# Questions about a minibinder for lactoylglutathione lyase

The target, lactoylglutathione lyase from Bacteroides: MLENARFHHIGFAVNDIEKVKPEYVAGGYVVSETVIEPIQKVYVAYACREGFPTVELLQPLDETSPIVKILAKNGPTPYHICYAVDDIDEAMQELRARKFMPLAKPIPGHGLDDALMVFMFKKNVGLVQLAQIKE

The starting design, a 65-residue minibinder: MVLLYGVDVENVVEAFISDGYGNKSDEELAEEITEFILEVQDLYPGDPAYKEVYDLIVEEIKLQQ

Co-folded model of the target and the binder:
């Protein structure tokens, strides 16, 4: 799966980013300002620490957010891994050949300097996100 | 772009038709796509949302025919 991808972040659904940020700061992370992703209907913030996986904290924007049901069922939880790829169209084709299906066309991720991002899903494997970030 | 349960219906229907419409009836395709959308949300076919999603998917398949 994805021969040339690099790890980018773990997406972690939470009920309230502002309540969670202090725990990451206490753990030595630098946490970004909270940004709105209006198409994905979430607030996001990125928690970064050298030598540790980056964590994307996601909070529902409103009751129409796709993560509302995930949170209701599981509570706060990781729910996707994002991979950085050089060419998002090529990476999507690689995953489609493995029977992942896209949830939408790629869109700019405001929290990642408008890098193109897309979710792909496969039954029994789960949700994978691609971000077009060239080395 | 307007998303339904995190999914762009127009795009997903187009993708399924492109990748594997095969010998499936429109009804079989609609069932498969509806289950896909519900599974993204960790829901199963018994969820009350099934019929609402299914009806929207059937309409989109018709529009793309």
């Amino acid at each position: 799966m994805l021969e040339n991808a690099r790890f980018h972040h773990i997406g972690f659904a939470v009920n309230d980013i502002e309540k969670v940020k202090p725990e990451y700061v206490a753990g030595g992370y630098v946490v970004s300002e909270t940004v709105i992703e209006p198409i994905q209907k979430v607030y996001v913030a990125y928690a970064c620490r050298e030598g540790f996986p980056t964590v994307e904290l996601l909070q529902p924007l409103d009751e129409t957010s796709p993560i509302v049901k995930i949170l209701a069922k599981n509570g706060p939880t990781p729910y996707h891994i994002c991979y950085a790829v050089d060419d998002i169209d090529e990476a999507m084709q690689e995953l489609r050949a493995r029977k992942f299906m896209p949830l939408a066309k790629p869109i700019p991720g405001h929290g990642l300097d408008d890098a193109l991002m897309v979710f792909m899903f496969k039954k029994n494997v789960g949700l994978v996100q691609l971000a077009q970030i060239k080395e | 772009m307007v998303l339904l349960y995190g999914v762009d219906v127009e795009n997903v229907v187009e993708a399924f038709i492109s990748d594997g419409y095969g010998n499936k009836s429109d009804e079989e395709l609609a069932e498969e796509i509806t289950e896909f959308i519900l599974e993204v949300q960790d829901l199963y076919p018994g969820d009350p949302a099934y019929k609402e999603v299914y009806d929207l998917i059937v309409e989109e398949i018709k529009l793309q025919q």

The site on the target centers on a loop running from M101 to K105. Around it lie nonpolar I39 and F121 and positively charged K69, K73, R96 and K123. The binder meets this surface with its first two helices and adjoining loops.

Every structure and change in binding here is a computer prediction, not an observation. Each candidate is made from the best design so far, called the parent, and compared with it.

## 1. L3N

Problem: L3, in the binder's opening loop, rests against target I39. Is L3N predicted to help or harm the complex?

Solution: To harm it, so the parent stays. N3 finds no stable partner, and binder M1 loses target I39, A104 and I107. The leucine probably helps hold the end of the chain in place.

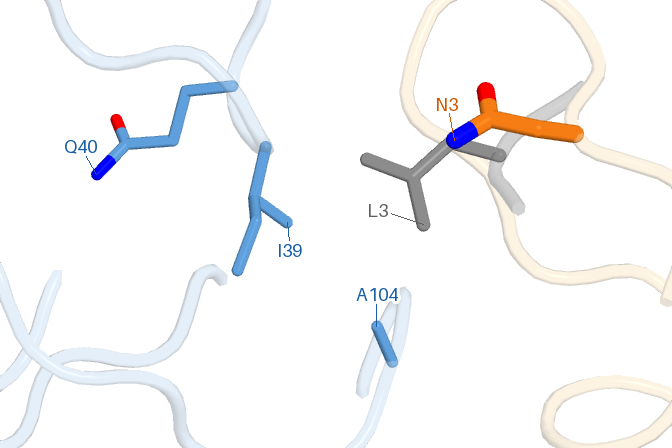
L3N near target I39, Q40 and A104, with the old side chain gray, the new one orange and target residues blue. Throughout, dashed lines are the polar contacts of just the one model drawn; a bond that most other predictions lack is treated as absent in the text.

## 2. F36S

Problem: F36, on the binder's second helix, lies against target M101, L103 and F121. True or false: F36S changes predicted binding very little.

Solution: False; it deteriorates. Serine reaches only M101. Binder N11 and V12 gain contacts, but these apparently cannot replace a ring covering the nonpolar patch.

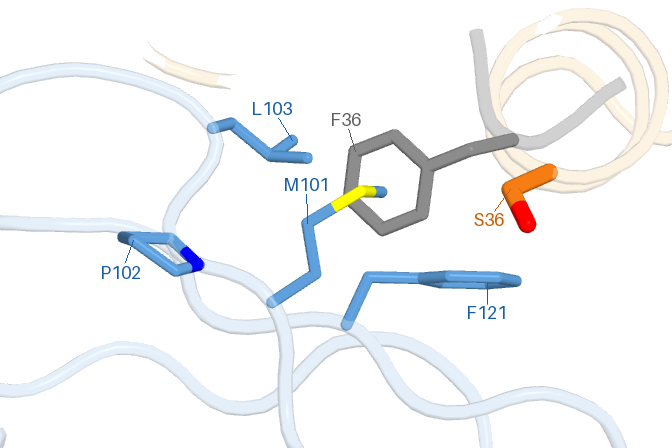
F36S with target M101, L103 and F121.

## 3. N11Y and S18E

Problem: On the binder's first helix, N11 touches target A104 and S18 grazes target R96. With N11Y and S18E, is binding predicted to be tighter or looser?

Solution: Tighter, and this candidate becomes the parent. Y11 spreads across target P102, A104 and K105, while E18 forms a salt bridge with R96. Broader packing, charge pairing or both could be responsible.

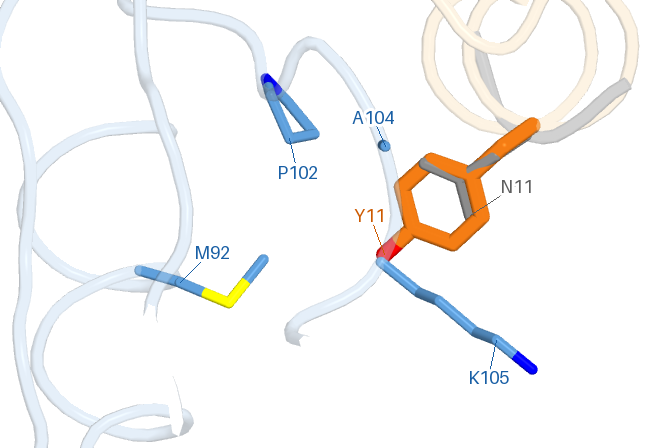
N11Y with target M92, P102, A104 and K105.

## 4. Y11K

Problem: Binder Y11 now covers target P102, A104 and K105. Is the Y11K candidate expected to bind worse than the parent?

Solution: Yes, far worse. K11 loses P102 and brings its positive charge close to that of K105. Binder M1 also loses contacts. Repulsion and reduced packing probably both contribute.

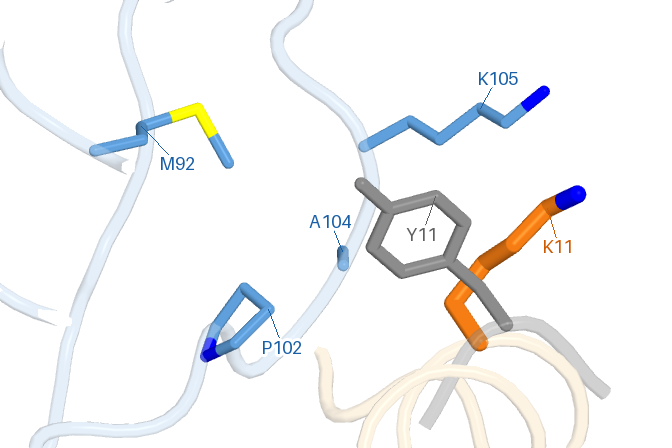
Y11K with target P102, A104 and K105.

## 5. D8V

Problem: Binder D8 touches target A104 and shares a backbone hydrogen bond with target L103. Is D8V harmful or helpful to the modelled complex?

Solution: Harmful. Valine keeps both interactions, so local contacts do not explain it. Binder M1, however, leaves target A104, K105 and I107, suggesting that aspartate supports the opening loop's shape.

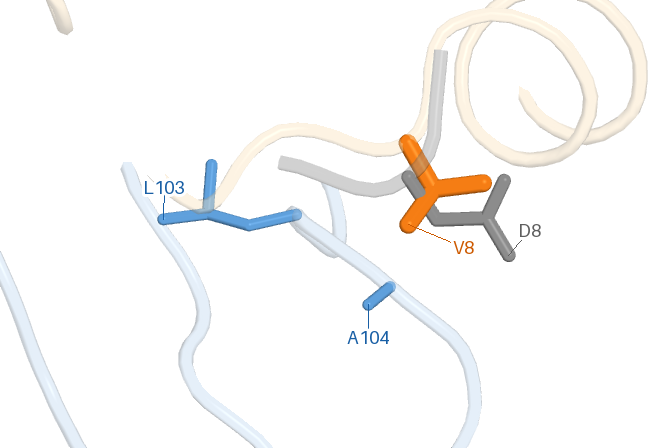
D8V beside target L103 and A104.

## 6. G6K and Y11L

Problem: Binder G6 brushes target P66 and L103, and binder Y11 lies on target P102, A104 and K105. True or false: G6K with Y11L hardly alters computed binding.

Solution: False; it deteriorates sharply. L11 keeps the tyrosine's partners and K6 meets P66, but the binder shifts and its M1 loses contacts. The cause could be the missing ring, the loss of glycine's flexibility, or both.

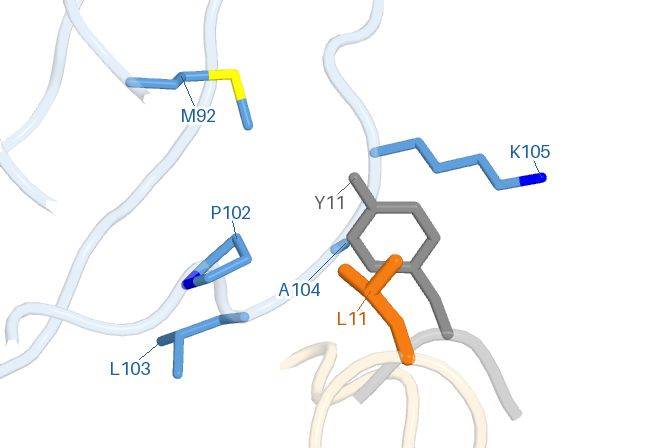
Y11L with target P102, L103, A104 and K105.

## 7. E39H

Problem: E39, on the binder's second helix, contacts target F121 and makes a salt bridge with target K123. Would you expect E39H to bind more tightly or more loosely?

Solution: Neither; predicted binding is about the same, and the parent stays. Histidine touches both residues without the salt bridge, so that charge pair seems dispensable.

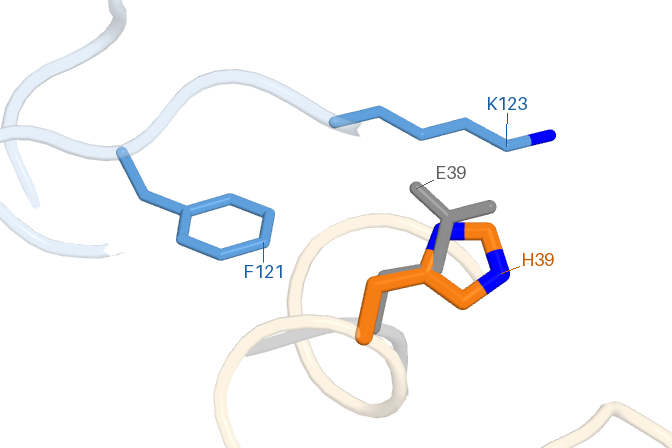
E39H beside target F121 and K123.

## 8. D19Q

Problem: D19, on the binder's first helix, pairs its charge with target R96 and touches target M101. Is D19Q predicted to bind worse than the parent?

Solution: No, they are comparable, and D19 is retained. Glutamine still touches M101 and hydrogen-bonds to R96's side chain and backbone, plausibly making up for the salt bridge.

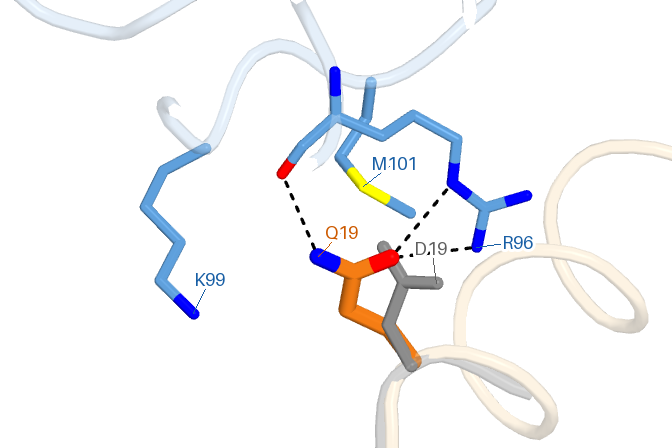
D19Q with target R96, K99 and M101.

## 9. V40L

Problem: V40, on the binder's second helix, sits against target L103 and F121. Does V40L harm or help the computed complex?

Solution: It helps, giving a new parent. Leucine keeps both partners and reaches target L127, probably filling the nonpolar patch better. Nearby, binder E35 takes over the salt bridge to target K123, while binder E39 hydrogen-bonds to the backbone of target N124.

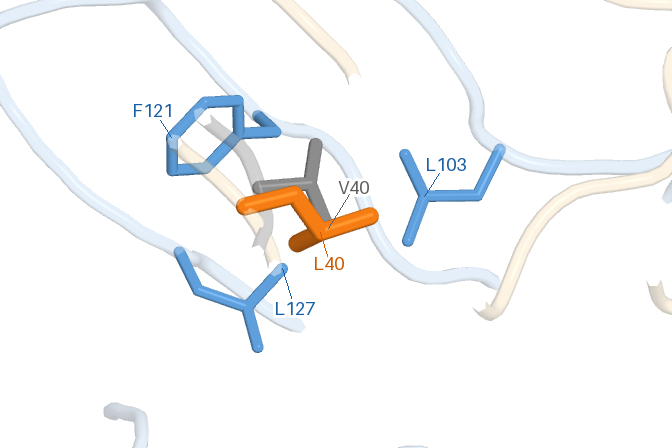
V40L with target L103, F121 and L127.

## 10. M1W and E39L

Problem: Binder M1 touches target I39, A104, K105 and I107; binder E39 meets target F121, K123 and N124. True or false: M1W with E39L leaves predicted binding nearly unchanged.

Solution: False; it weakens. W1 makes no lasting contact, L39 keeps its packing but loses the N124 hydrogen bond, and binder L3 and V7 lose their partners. Tryptophan may fit poorly where flexible methionine lay, though either substitution could contribute.

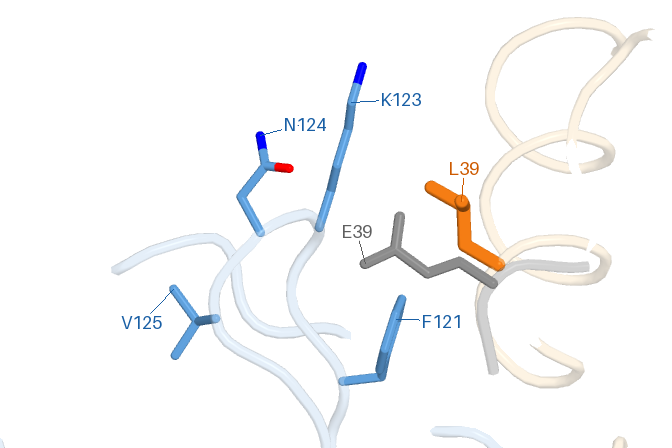
E39L with target F121, K123 and N124.

## 11. Y11E and L40V

Problem: Binder Y11 spans target P102, A104 and K105, and binder L40 spans target L103, F121 and L127. Does Y11E with L40V tighten or loosen modelled binding?

Solution: It loosens it greatly, unfortunately. E11 loses P102 and V40 loses L127. Valine undoes the earlier gain, and glutamate forms no salt bridge with K105, hinting that opposite charge is no substitute for the ring.

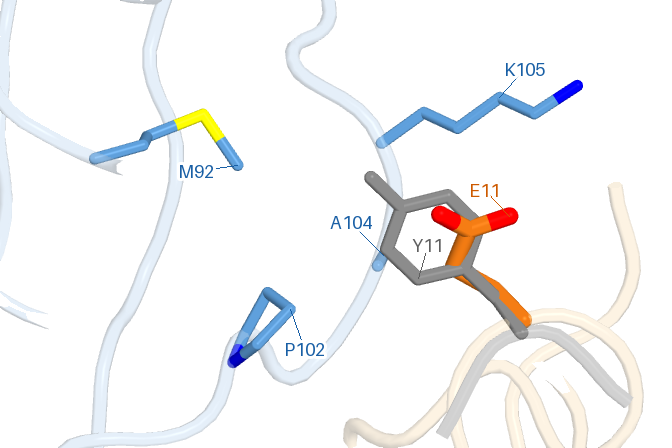
Y11E with target P102, A104 and K105.

## 12. L3A

Problem: Binder L3 still leans on target I39. Is the L3A candidate predicted to bind worse than the parent?

Solution: Yes, worse. Alanine loses I39, and binder M1 leaves target A104, K105 and I107. Asparagine behaves similarly, so this position seems to need size as well as nonpolar character.

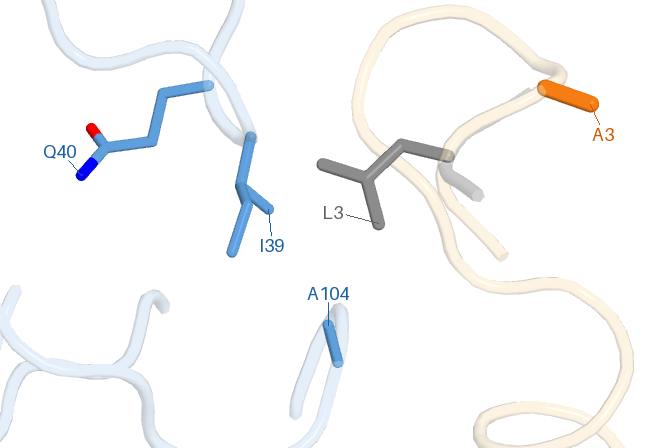
L3A near target I39, Q40 and A104.

## 13. D19M and F36D

Problem: Binder D19 engages target R96 and M101, while binder F36 covers target M101, L103 and F121. Are D19M and F36D together predicted to be harmful or helpful?

Solution: Harmful. M19 touches target R96 and A97 without a salt bridge, and D36 keeps only M101. Uncovering the nonpolar patch, as F36S does, is a likely cause, although the two substitutions cannot be separated here.

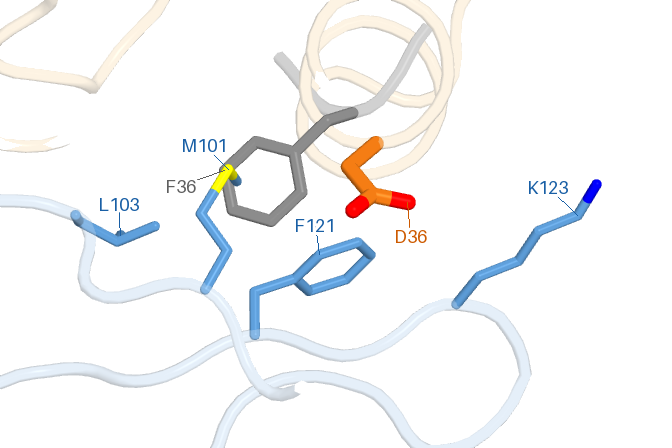
F36D with target M101, L103, F121 and K123.

## 14. Y21L and L40D

Problem: Binder Y21, in a loop, has no regular target partner; binder L40 contacts target L103, F121 and L127. True or false: Y21L with L40D makes little difference to computed binding.

Solution: False; it deteriorates severely. Neither new residue holds a contact, and the binder's polar links to target K123 and N124 disappear. The cost of burying a charge in a nonpolar patch is the likeliest reason, though Y21L could affect the fold.

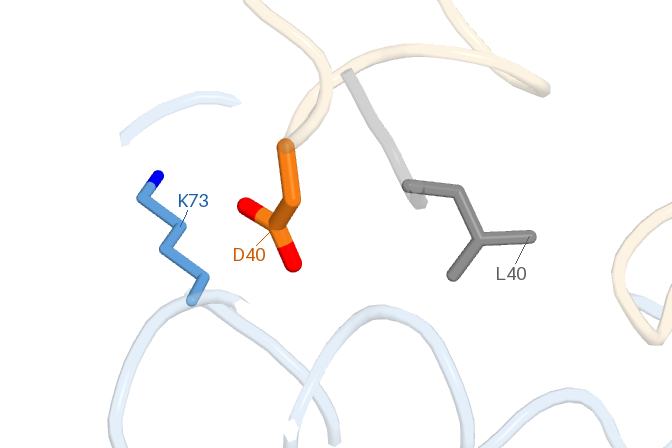
L40D with target K73, the old binder superimposed on the new pose.

## 15. L3K and V12E

Problem: Binder L3 touches target I39, and V12, on the binder's first helix, touches target L103. With L3K and V12E, is predicted binding tighter or looser?

Solution: Much looser. The binder cannot be placed reliably, so there are no new contacts to interpret. Both substitutions put charge where nonpolar surfaces met, which plausibly disrupts the interface.

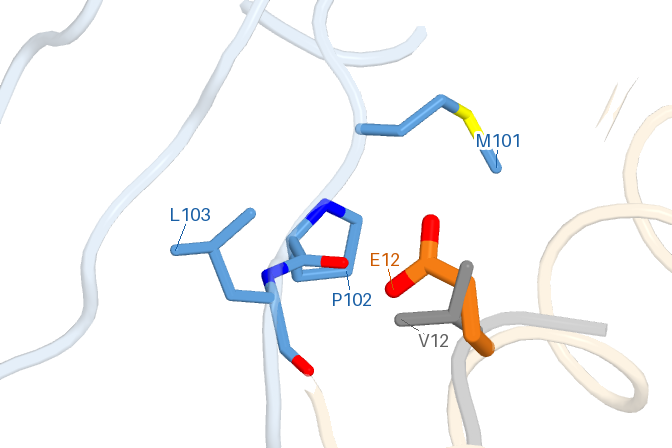
V12E with target M101, P102 and L103.

## 16. E32F and Q41N

Problem: On the binder's second helix, E32 has no persistent target contact, and Q41 only skims target P66, K69 and I70. Is the candidate with E32F and Q41N expected to bind worse?

Solution: No, better, and it becomes the parent. Neither new residue settles against the target, and binder D42 loses a backbone hydrogen bond to target K73. The contacts leave this gain unexplained.

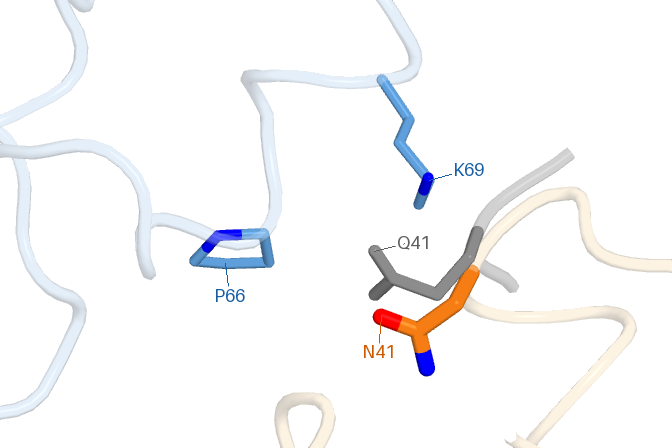
Q41N near target P66 and K69.

## 17. L3N and L40A

Problem: In this parent, binder L3 meets target I39, and binder L40 meets target L103 and F121. Do L3N and L40A together harm or help the modelled complex?

Solution: They harm it. A40 keeps both partners, presumably burying less surface, while N3 loses I39 and binder M1 sheds contacts. New polar links from binder D42 and D47 apparently do not compensate. L3N alone is unfavorable in candidate 1, so alanine's share is uncertain.

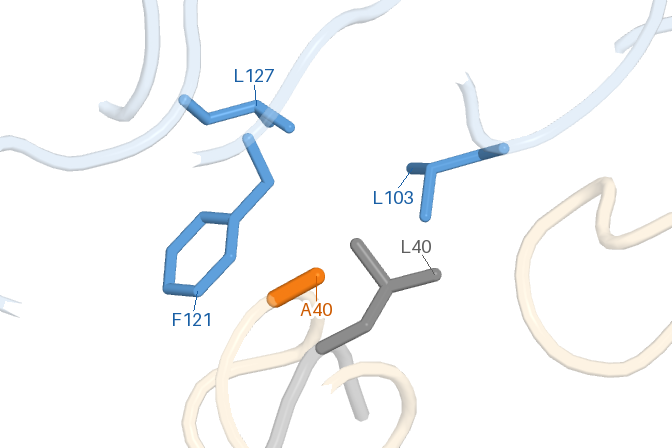
L40A with target L103, F121 and L127.

## The resulting design

Candidate 16 is the best overall: MVLLYGVDVEYVVEAFIEDGYGNKSDEELAEFITEFILELNDLYPGDPAYKEVYDLIVEEIKLQQ

It carries N11Y, S18E, E32F, V40L and Q41N, and is predicted to bind far better than the starting design, with a confidently modelled interface.

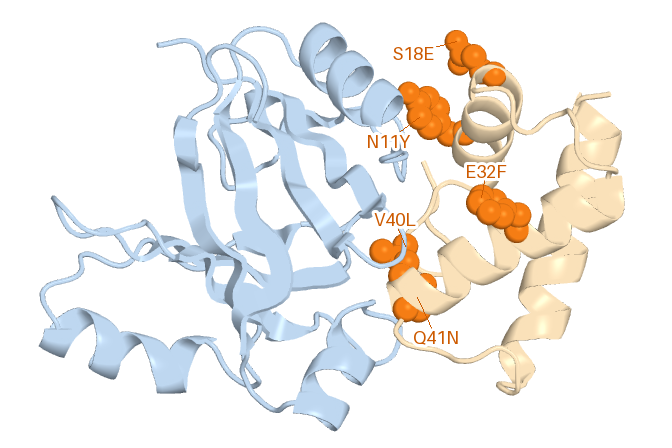
The whole final complex, with the target pale blue, the binder pale orange and side chains that differ from the start as orange spheres.

## What this target wants

The predictions favor generous nonpolar cover over target M101, L103 and F121. Binder F36 and L40 supply it, supported by V7, V12 and F16. At binder position 11 they favor tyrosine, lying across target P102, A104 and K105.

They also favor an undisturbed opening loop on the binder: M1 and L3 against target I39, and D8 paired with the backbone of target L103. Many weaker candidates lose M1's contacts even when the substitution lies elsewhere.

The polar rim appears more tolerant. Acidic binder residues 18, 19, 39 and 42 meet target R96, K123 and K73, yet glutamine at 19 or histidine at 39 is predicted to serve about as well. Binder F32 and N41 are favored as a pair, for no evident reason.

By these predictions, the things to avoid on the binder are small or polar side chains at 3 and 36, shortening the leucine at 40, and lysine at 11 beside target K105. Charge at binder positions 3, 12, 36 and 40 also looks unfavorable, though that evidence comes only from paired substitutions.